# Reading a nanobody interface on an anti-sigma factor

The starting design is a nanobody that sits against the strands and loops of a Micromonospora anti-sigma factor, using all three CDR loops and part of its framework.

Target, possibly one domain of the protein: MIGTAAVLRDGTPAEPTVLASAPLAAYGSTPPTARGDARVLGSGELHLHVTNLPAVPGYYEVWLINPQNMEMFSVGVLGDGSDVLLPLPPNVDLGQYSVVDVSAEEFDNNTAHSGDSLLRGSLTG

Starting nanobody: QVQLVETGGGLVQAGGSLRLSCAASGNISSIVIMGWFRQAPGKQRELVAAITSRGRTNYADSVKGRFTISRDNTKGSVYLQMNSLKPEDTAVYYCAAVSYVYGRGRQMYWGRGTQVTVSS

Here is the predicted structure of the unmutated complex.
Amino acid sequence: MIGTAAVLRDGTPAEPTVLASAPLAAYGSTPPTARGDARVLGSGELHLHVTNLPAVPGYYEVWLINPQNMEMFSVGVLGDGSDVLLPLPPNVDLGQYSVVDVSAEEFDNNTAHSGDSLLRGSLTG
Amino acid sequence: QVQLVETGGGLVQAGGSLRLSCAASGNISSIVIMGWFRQAPGKQRELVAAITSRGRTNYADSVKGRFTISRDNTKGSVYLQMNSLKPEDTAVYYCAAVSYVYGRGRQMYWGRGTQVTVSS
Repeated sequence: MIGTAAVLRDGTPAEPTVLASAPLAAYGSTPPTARGDARVLGSGELHLHVTNLPAVPGYYEVWLINPQNMEMFSVGVLGDGSDVLLPLPPNVDLGQYSVVDVSAEEFDNNTAHSGDSLLRGSLTG
Repeated sequence: QVQLVETGGGLVQAGGSLRLSCAASGNISSIVIMGWFRQAPGKQRELVAAITSRGRTNYADSVKGRFTISRDNTKGSVYLQMNSLKPEDTAVYYCAAVSYVYGRGRQMYWGRGTQVTVSS
């Protein structure tokens, strides 16, 4: 309970629980060798692994999309590495916001989704 | 909030060199990309060079091979080394940055600009 529970929580297991996952495939005109994998972890984070993303003038951004109405929100940015952990809002409904999208965003004044999706996939769990 | 201050502009003869500096202050850890834009009279502002927080660079085709962007990770400073300058490079050069803060999203910041004039 007290010390044991704190130690177990602090000593996070080597194999985190995966609540949902999505293989990410190249989208639109993205080279077909680009791919990724998204996993929603029991910790409330989204683990994103990507490979072969095309170089872009700006940066990459990660979104969750509700495919029924195309509402979406940004969950973070993807740096130049292959892996990132992105915190999710604590009450997000993954049954509704079930599509993971990685976009190329221009270095400009426009903060909306560019429409330039590089990878996309649907969470299942 | 992020503040950006450019230095290093001036007058130079064609074929010469200049080095622009941009000092960032405030919440610099939130910056995901920085770079340089330029605007000549009567033209739209255009991207010249960009560098991500992890060091990936991108350049406009018109400056590739002549300009080099670099950063000092410890100071949050970004530099543009401009070699083989041409009269067509004459413009006001602006430092710009995009920051990202979880829960708030992205915000773009601009410096006031520094004039670069290349005489023939």

Binder Ile33, Phe37, Leu47, Ala50, Ala96, Val98 and Met108 surround target Phe107. CDR2 meets target Asp80, while CDR3 reaches target Tyr59 and the strand from Ser74 to Val77. Numbering runs sequentially along each chain, not by an antibody scheme.

All structures and binding outcomes here are computed, and none has been measured. Each variant changes the reference, the best design so far.

## Val32→Tyr

Binder Val32, in CDR1, rests against target Val77. Would tyrosine make the binder hold on more firmly?

No, far less firmly, by prediction. No reliable pose emerges, perhaps because the ring needs more room than this spot offers.

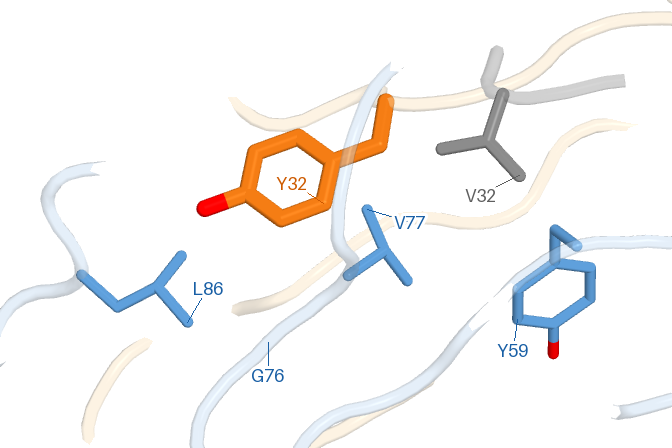
Val32→Tyr beside target Tyr59 and Val77, with the old side chain gray, the new one orange and target residues blue. Each close-up shows one of several predicted models, with close polar atoms joined by dashes; the discussion ignores those that don't recur across predictions.

## Tyr102→Gly

Binder Tyr102, in CDR3, lies against target Pro87 and hydrogen-bonds to the Leu88 backbone. Would the glycine variant be preferred?

No, the reference is predicted to bind better. The variant's placement is uncertain; glycine may loosen the loop as well as removing contacts.

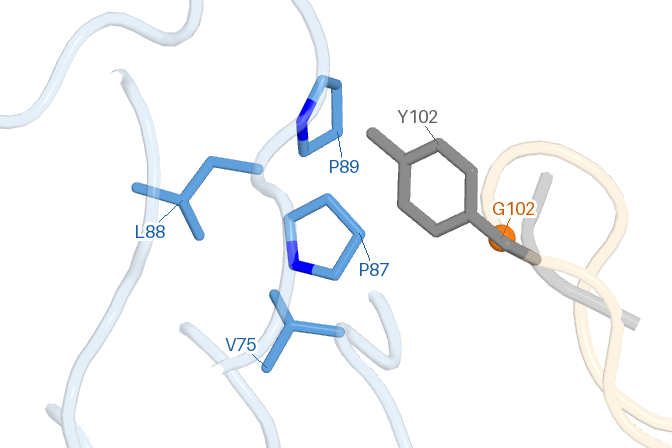
Tyr102→Gly near target Pro87 and Leu88.

## Arg56→Lys and Tyr102→Trp

Binder Arg56, in CDR2, forms a salt bridge with target Asp80 and bonds to the Val56 and Gly58 backbones. Tyr102 touches target Pro87 and Leu88. How would lysine and tryptophan change the interaction?

They are predicted to weaken it greatly, leaving no dependable pose. Lysine keeps the charge but offers fewer hydrogen bonds, and tryptophan adds bulk. Either could be responsible.

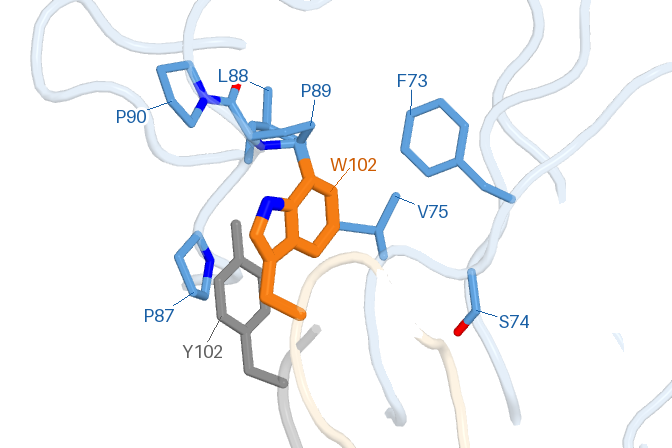
Tyr102→Trp near target Pro87, Leu88 and Pro89.

## Met108→Lys

Binder Met108, in CDR3, contacts target Phe107, Asp108 and Asn109. Should lysine be avoided here?

Yes, predicted binding drops sharply. The complex cannot be placed with confidence. Despite the nearby target aspartate, a charge probably suits the greasy surroundings of target Phe107 poorly.

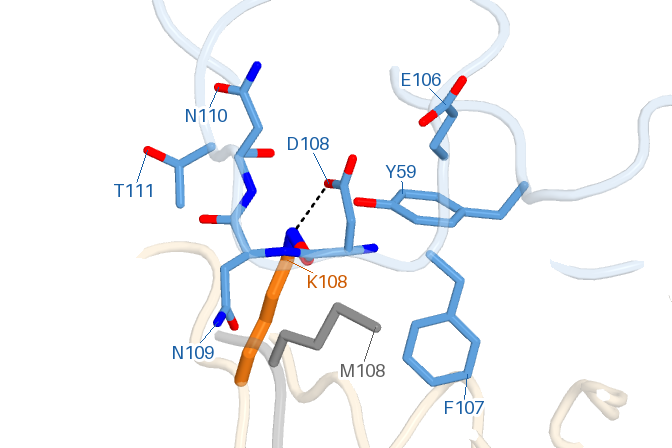
Met108→Lys beside target Phe107, Asp108 and Asn109.

## Arg56→His and Asn58→Lys

In CDR2, Arg56 pairs with target Asp80 and Asn58 leans on target Pro57. What do histidine and lysine do to affinity?

They lower predicted affinity steeply, and the pose is unresolved. Shorter, mostly neutral histidine may lose the salt bridge, though lysine could also contribute.

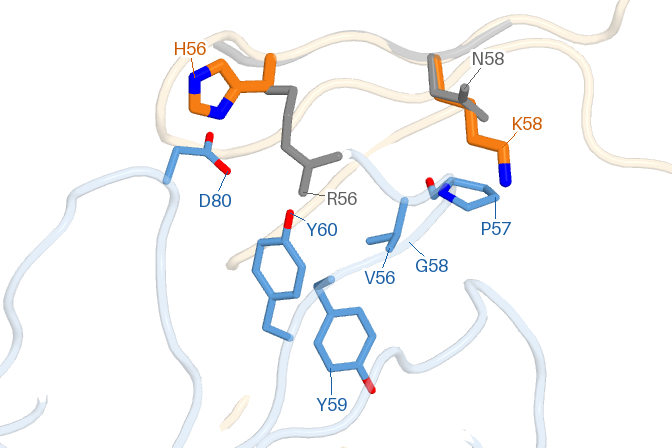
Arg56→His and Asn58→Lys, laid onto the earlier design's pose, near target Pro57 and Asp80.

## Tyr100→Gln and Arg106→Met

In CDR3, Tyr100 bonds to target Ser74 and the Gly76 backbone and touches Val77. Arg106 bonds to target Tyr59 and the backbone from Asn110 to Ala112, and forms salt bridges with Glu61 and Glu105. What is the effect of glutamine and methionine?

Negative, and strongly so in the prediction. No trustworthy pose remains. Two sets of contacts are disturbed together, so neither change can be singled out.

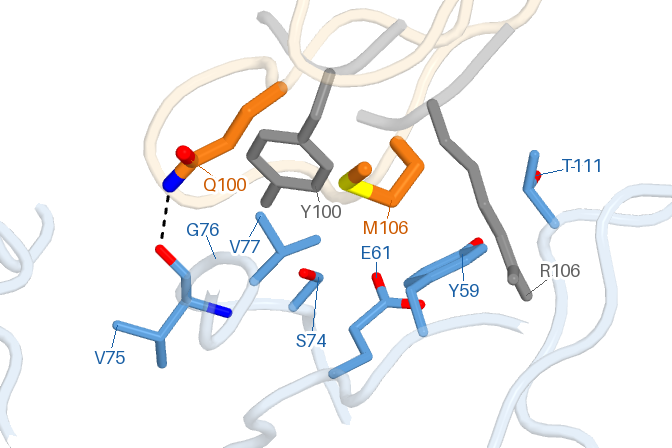
Tyr100→Gln and Arg106→Met near target Tyr59, Glu61 and Ser74.

## Asn58→Met

Binder Asn58 touches only target Pro57. Would methionine give a firmer hold?

No, the predicted hold is weaker, with no settled pose. A longer, greasier side chain apparently offers no advantage beside this proline.

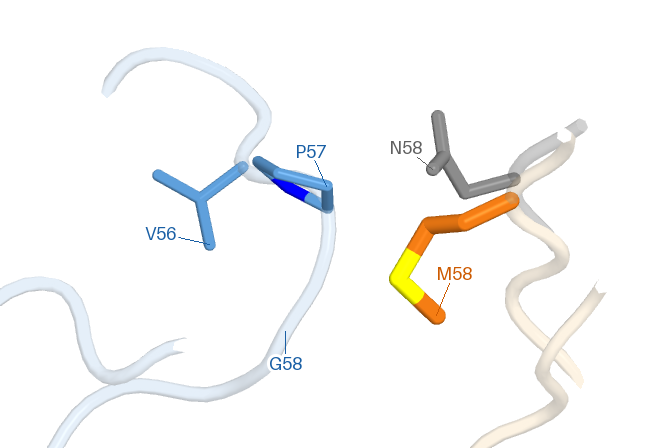
Asn58→Met beside target Pro57.

## Arg106→Ala

Binder Arg106 supplies the salt bridges to target Glu61 and Glu105, along with several hydrogen bonds. Would the alanine variant be preferred?

Yes, it is predicted to bind better and becomes the reference. Ala106 nestles against target Tyr59 and Thr111, bonding to the latter through its backbone. Binder Val32 gains target Tyr59, and Tyr100 gains target Val75 while losing its earlier hydrogen bonds. In this setting, arginine's contacts may not repay the cost of confining a long, charged side chain.

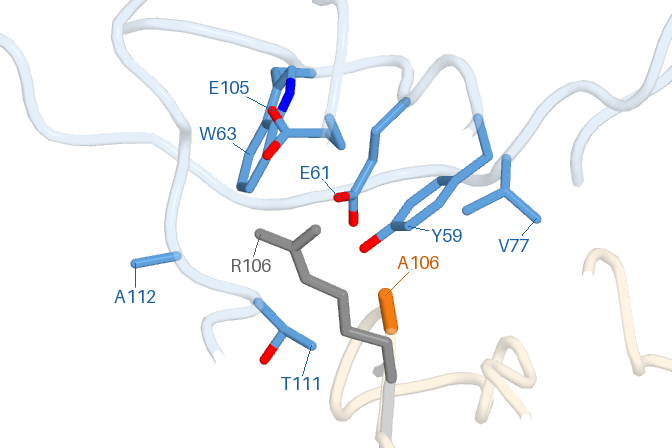
Arg106→Ala near target Tyr59, Glu61, Glu105 and Thr111.

## Val32→Ile and Ala96→Leu

Binder Val32 now touches target Tyr59 and Val77, while Ala96, in CDR3, meets target Phe107. How would isoleucine and leucine change the interaction?

They are expected to weaken it. Leu96 still meets target Phe107, but Ile32 loses Tyr59, and binder Arg56 loses both bonds to the target backbone. The added bulk may nudge the binder out of position.

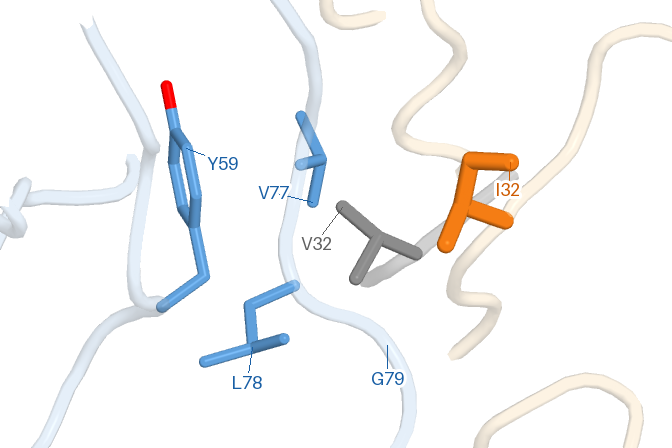
Val32→Ile near target Tyr59 and Val77.

## Ala96→Val and Gly105→Pro

In CDR3, Ala96 contacts target Phe107 and Gly105 only grazes target Ser74. Should valine and proline be avoided?

As a pair, yes: computed binding falls heavily, and no clear pose is found. Valine might crowd target Phe107, or proline might forbid a backbone shape the loop needs.

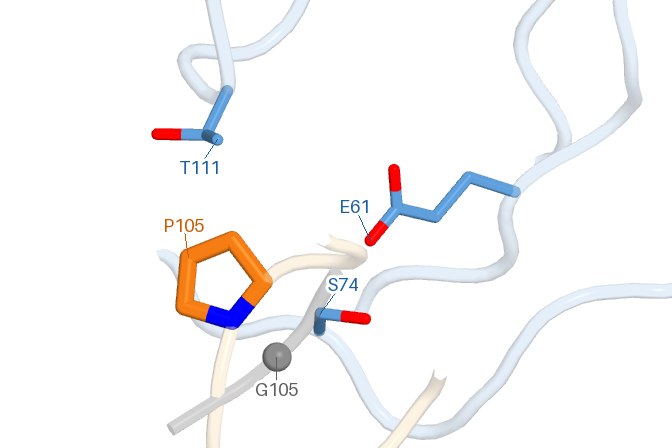
Gly105→Pro near target Glu61, Ser74 and Thr111.

## Tyr100→Arg and Tyr102→Asp

Binder Tyr100 lies along target Ser74 to Val77, and Tyr102 contacts target Pro87 and Leu88. What do arginine and aspartate do to affinity?

Predicted affinity is much lower, and the docking is uncertain. Two charges replace two rings over a largely nonpolar surface, but their separate effects are unknown.

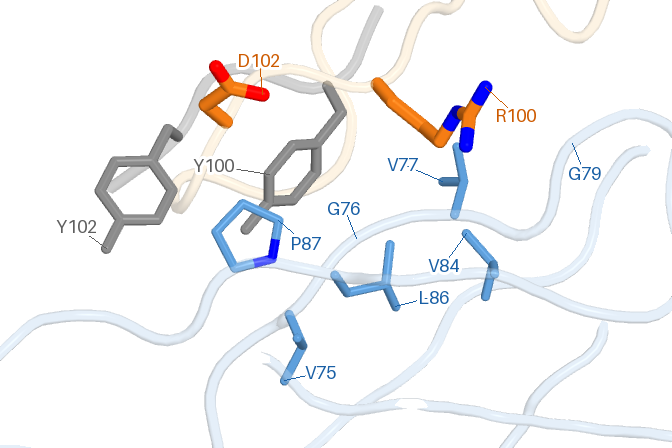
Tyr100→Arg and Tyr102→Asp near target Val75, Val77 and Pro87.

## Arg54→Gly

Binder Arg54, in CDR2, rests against target Asp80 without a salt bridge. What is glycine's effect on binding?

Positive, as modelled, and this variant becomes the reference. The Gly54 backbone hydrogen-bonds to target Asp80, and binder Ile33 picks up target Tyr59. Glycine plausibly lets the turn approach the aspartate more closely.

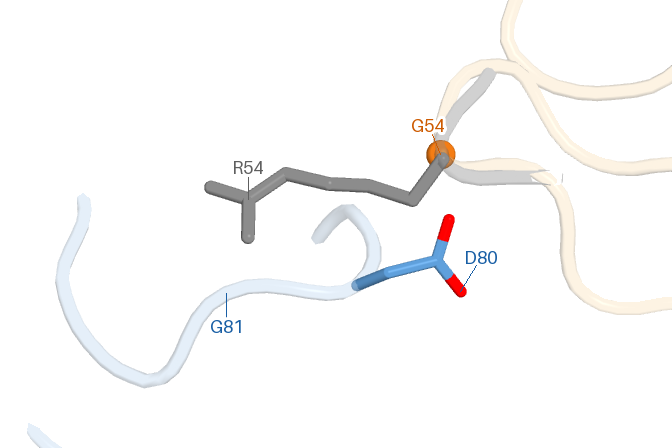
Arg54→Gly beside target Asp80 and Gly81.

## Tyr100→Ser and Val101→Ser

Binder Tyr100 covers target Ser74 to Val77 and bonds to that strand's backbone. Its neighbor Val101 has no lasting target contact. Would two serines hold the target more firmly?

Yes, more firmly in the prediction, and both are carried forward. Ser100 bonds to the target Val77 backbone, while Ser101 stays free. Binder Val32 gains target Gly79 and Phe37 gains target Asp108, although the bonds to target Gly58 and Leu88 disappear. Smaller residues may let the binder reseat, but neither serine earns the credit alone.

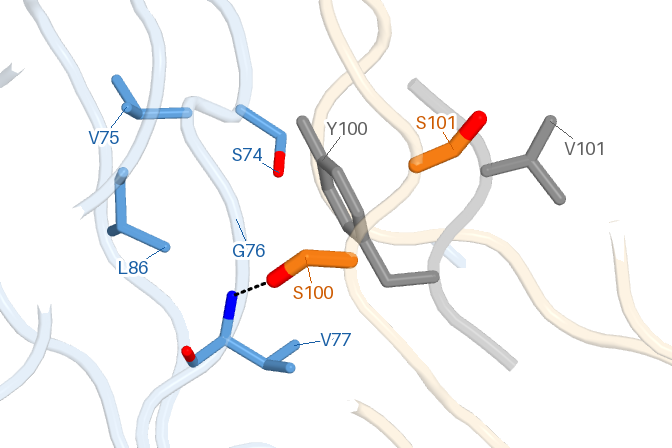
Tyr100→Ser and Val101→Ser near target Ser74 to Val77.

## Asn58→Val

Binder Asn58 still leans on target Pro57. Would the valine variant be preferred?

No, the reference is predicted to bind far better. Valine touches the same proline, so the contacts do not explain the loss.

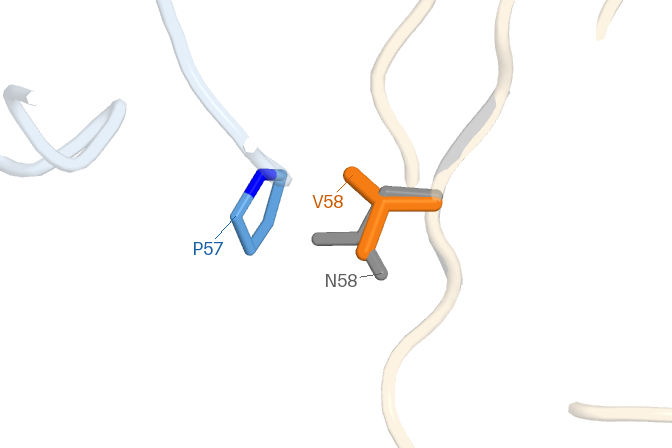
Asn58→Val beside target Pro57.

## Tyr102→Asp and Met108→Asp

Binder Tyr102 touches target Pro87, and Met108 touches target Phe107 and Asp108. How would two aspartates change the interaction?

They would weaken it, by prediction. Binder Asp102 makes no persistent contact, and binder Asp108 merely brushes target Thr111. Lost packing on target Phe107 is a plausible cause, consistent with the earlier lysine, though this pair does not isolate it.

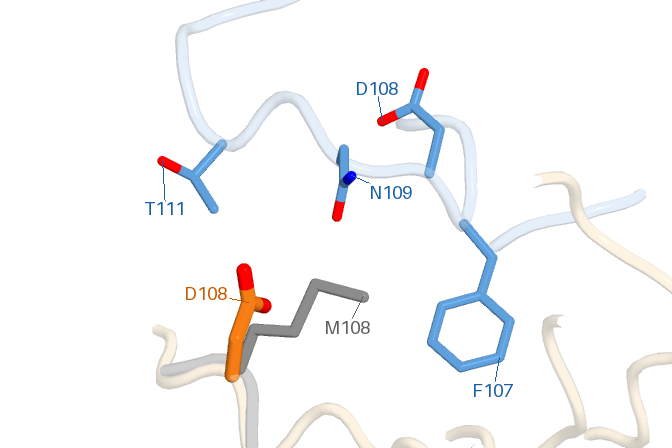
Met108→Asp near target Phe107, Asp108 and Thr111.

## Ala50→Tyr and Ser53→Lys

In CDR2, Ala50 meets target Phe107, while Ser53 skims target Gly79 and Asp80. Should tyrosine and lysine be avoided?

Together, yes: predicted binding drops a long way. Tyr50 keeps target Phe107 and adds bonds to the Val56 and Gly58 backbones, while Lys53 hardly reaches Asp80. Binder Val32, Ile33 and Phe37 each lose a contact, suggesting that the new interactions come at the cost of the overall fit.

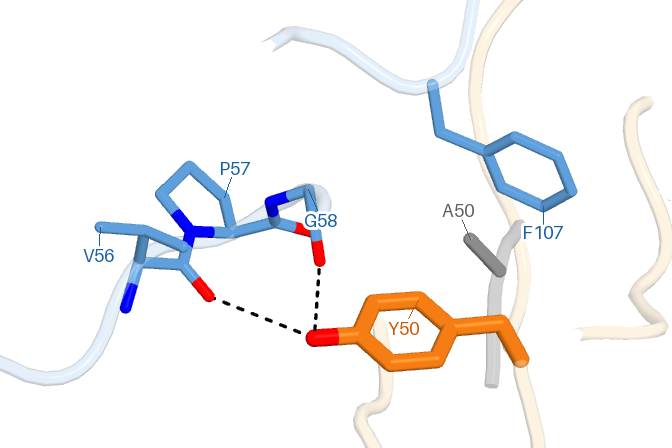
Ala50→Tyr near target Val56, Pro57, Gly58 and Phe107.

## Tyr102→Asp and Ala106→Arg

Binder Tyr102 rests on target Pro87. Ala106 now touches target Glu61 and bonds through its backbone to Ser74. What do aspartate and arginine do to affinity?

They raise predicted affinity, giving a new reference. Asp102 only grazes target Pro87. Arg106 keeps the Ser74 bond, hydrogen-bonds to target Tyr59 and lies against Glu61, Val77 and Thr111, without its original salt bridges. The altered loop may now accommodate arginine differently, although aspartate could share the credit.

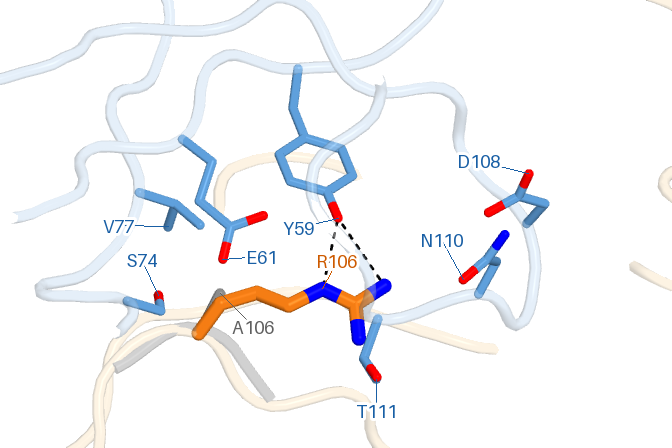
Ala106→Arg near target Tyr59, Glu61, Ser74, Val77 and Thr111.

## Val98→Leu and Ser99→Thr

In CDR3, Val98 contacts target Tyr59 and Phe107, and Ser99 lightly touches target Val77. What is the effect of leucine and threonine?

Negative, by a wide predicted margin. Leu98 adds target Val77 and Thr99 has no stable contact, while binder Val32 loses target Tyr59, Leu78 and Gly79. Leucine may be displacing Val32, though threonine's part is unknown.

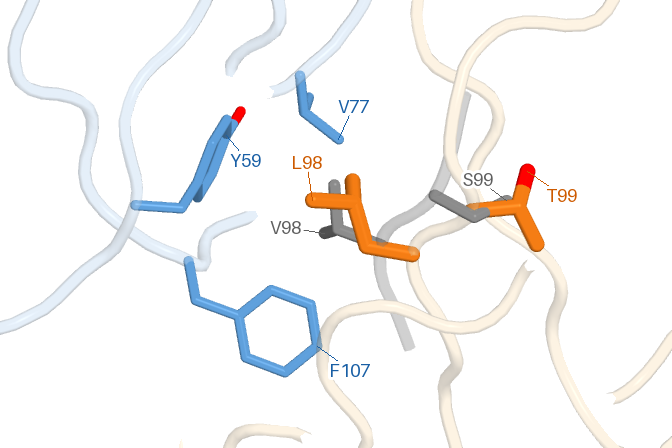
Val98→Leu and Ser99→Thr near target Tyr59, Val77 and Phe107.

## What this target wants from a binder

The best design carries Arg54→Gly, Tyr100→Ser, Val101→Ser and Tyr102→Asp, with Arg106 restored. It is predicted to bind far better than the start, with a confidently modelled interface.

Final nanobody: QVQLVETGGGLVQAGGSLRLSCAASGNISSIVIMGWFRQAPGKQRELVAAITSGGRTNYADSVKGRFTISRDNTKGSVYLQMNSLKPEDTAVYYCAAVSSSDGRGRQMYWGRGTQVTVSS

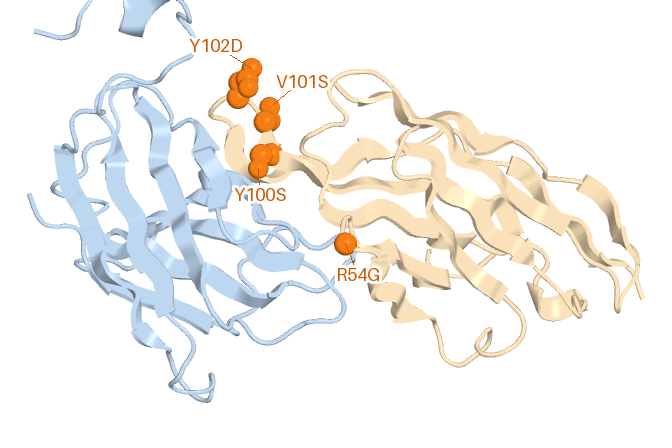
The final complex, with the target pale blue, the binder pale orange and side chains that differ from the start as orange spheres.

The predictions favor a nonpolar pocket around target Phe107, built from binder Ile33, Phe37, Leu47, Ala50, Ala96, Val98 and Met108, with compact Val32 against target Tyr59 and Val77. Every variant that enlarges binder position 32, 50, 96 or 98, or puts a charge at 108, fares worse, though most include a second change.

Around target Asp80, they favor hydrogen bonds from binder Thr52 and the Gly54 backbone, plus Arg56's salt bridge. Asn58 is best left beside target Pro57, where neither methionine nor valine helps.

In CDR3, they favor small, polar Ser100 against the target strand, paired with Ser101. Positions 102 and 106 depend on context: alanine beats arginine at 106 in the starting loop, yet Arg106 with Asp102 wins later. Above all, the predictions argue against adding bulk that gains local contacts while disturbing the surrounding fit.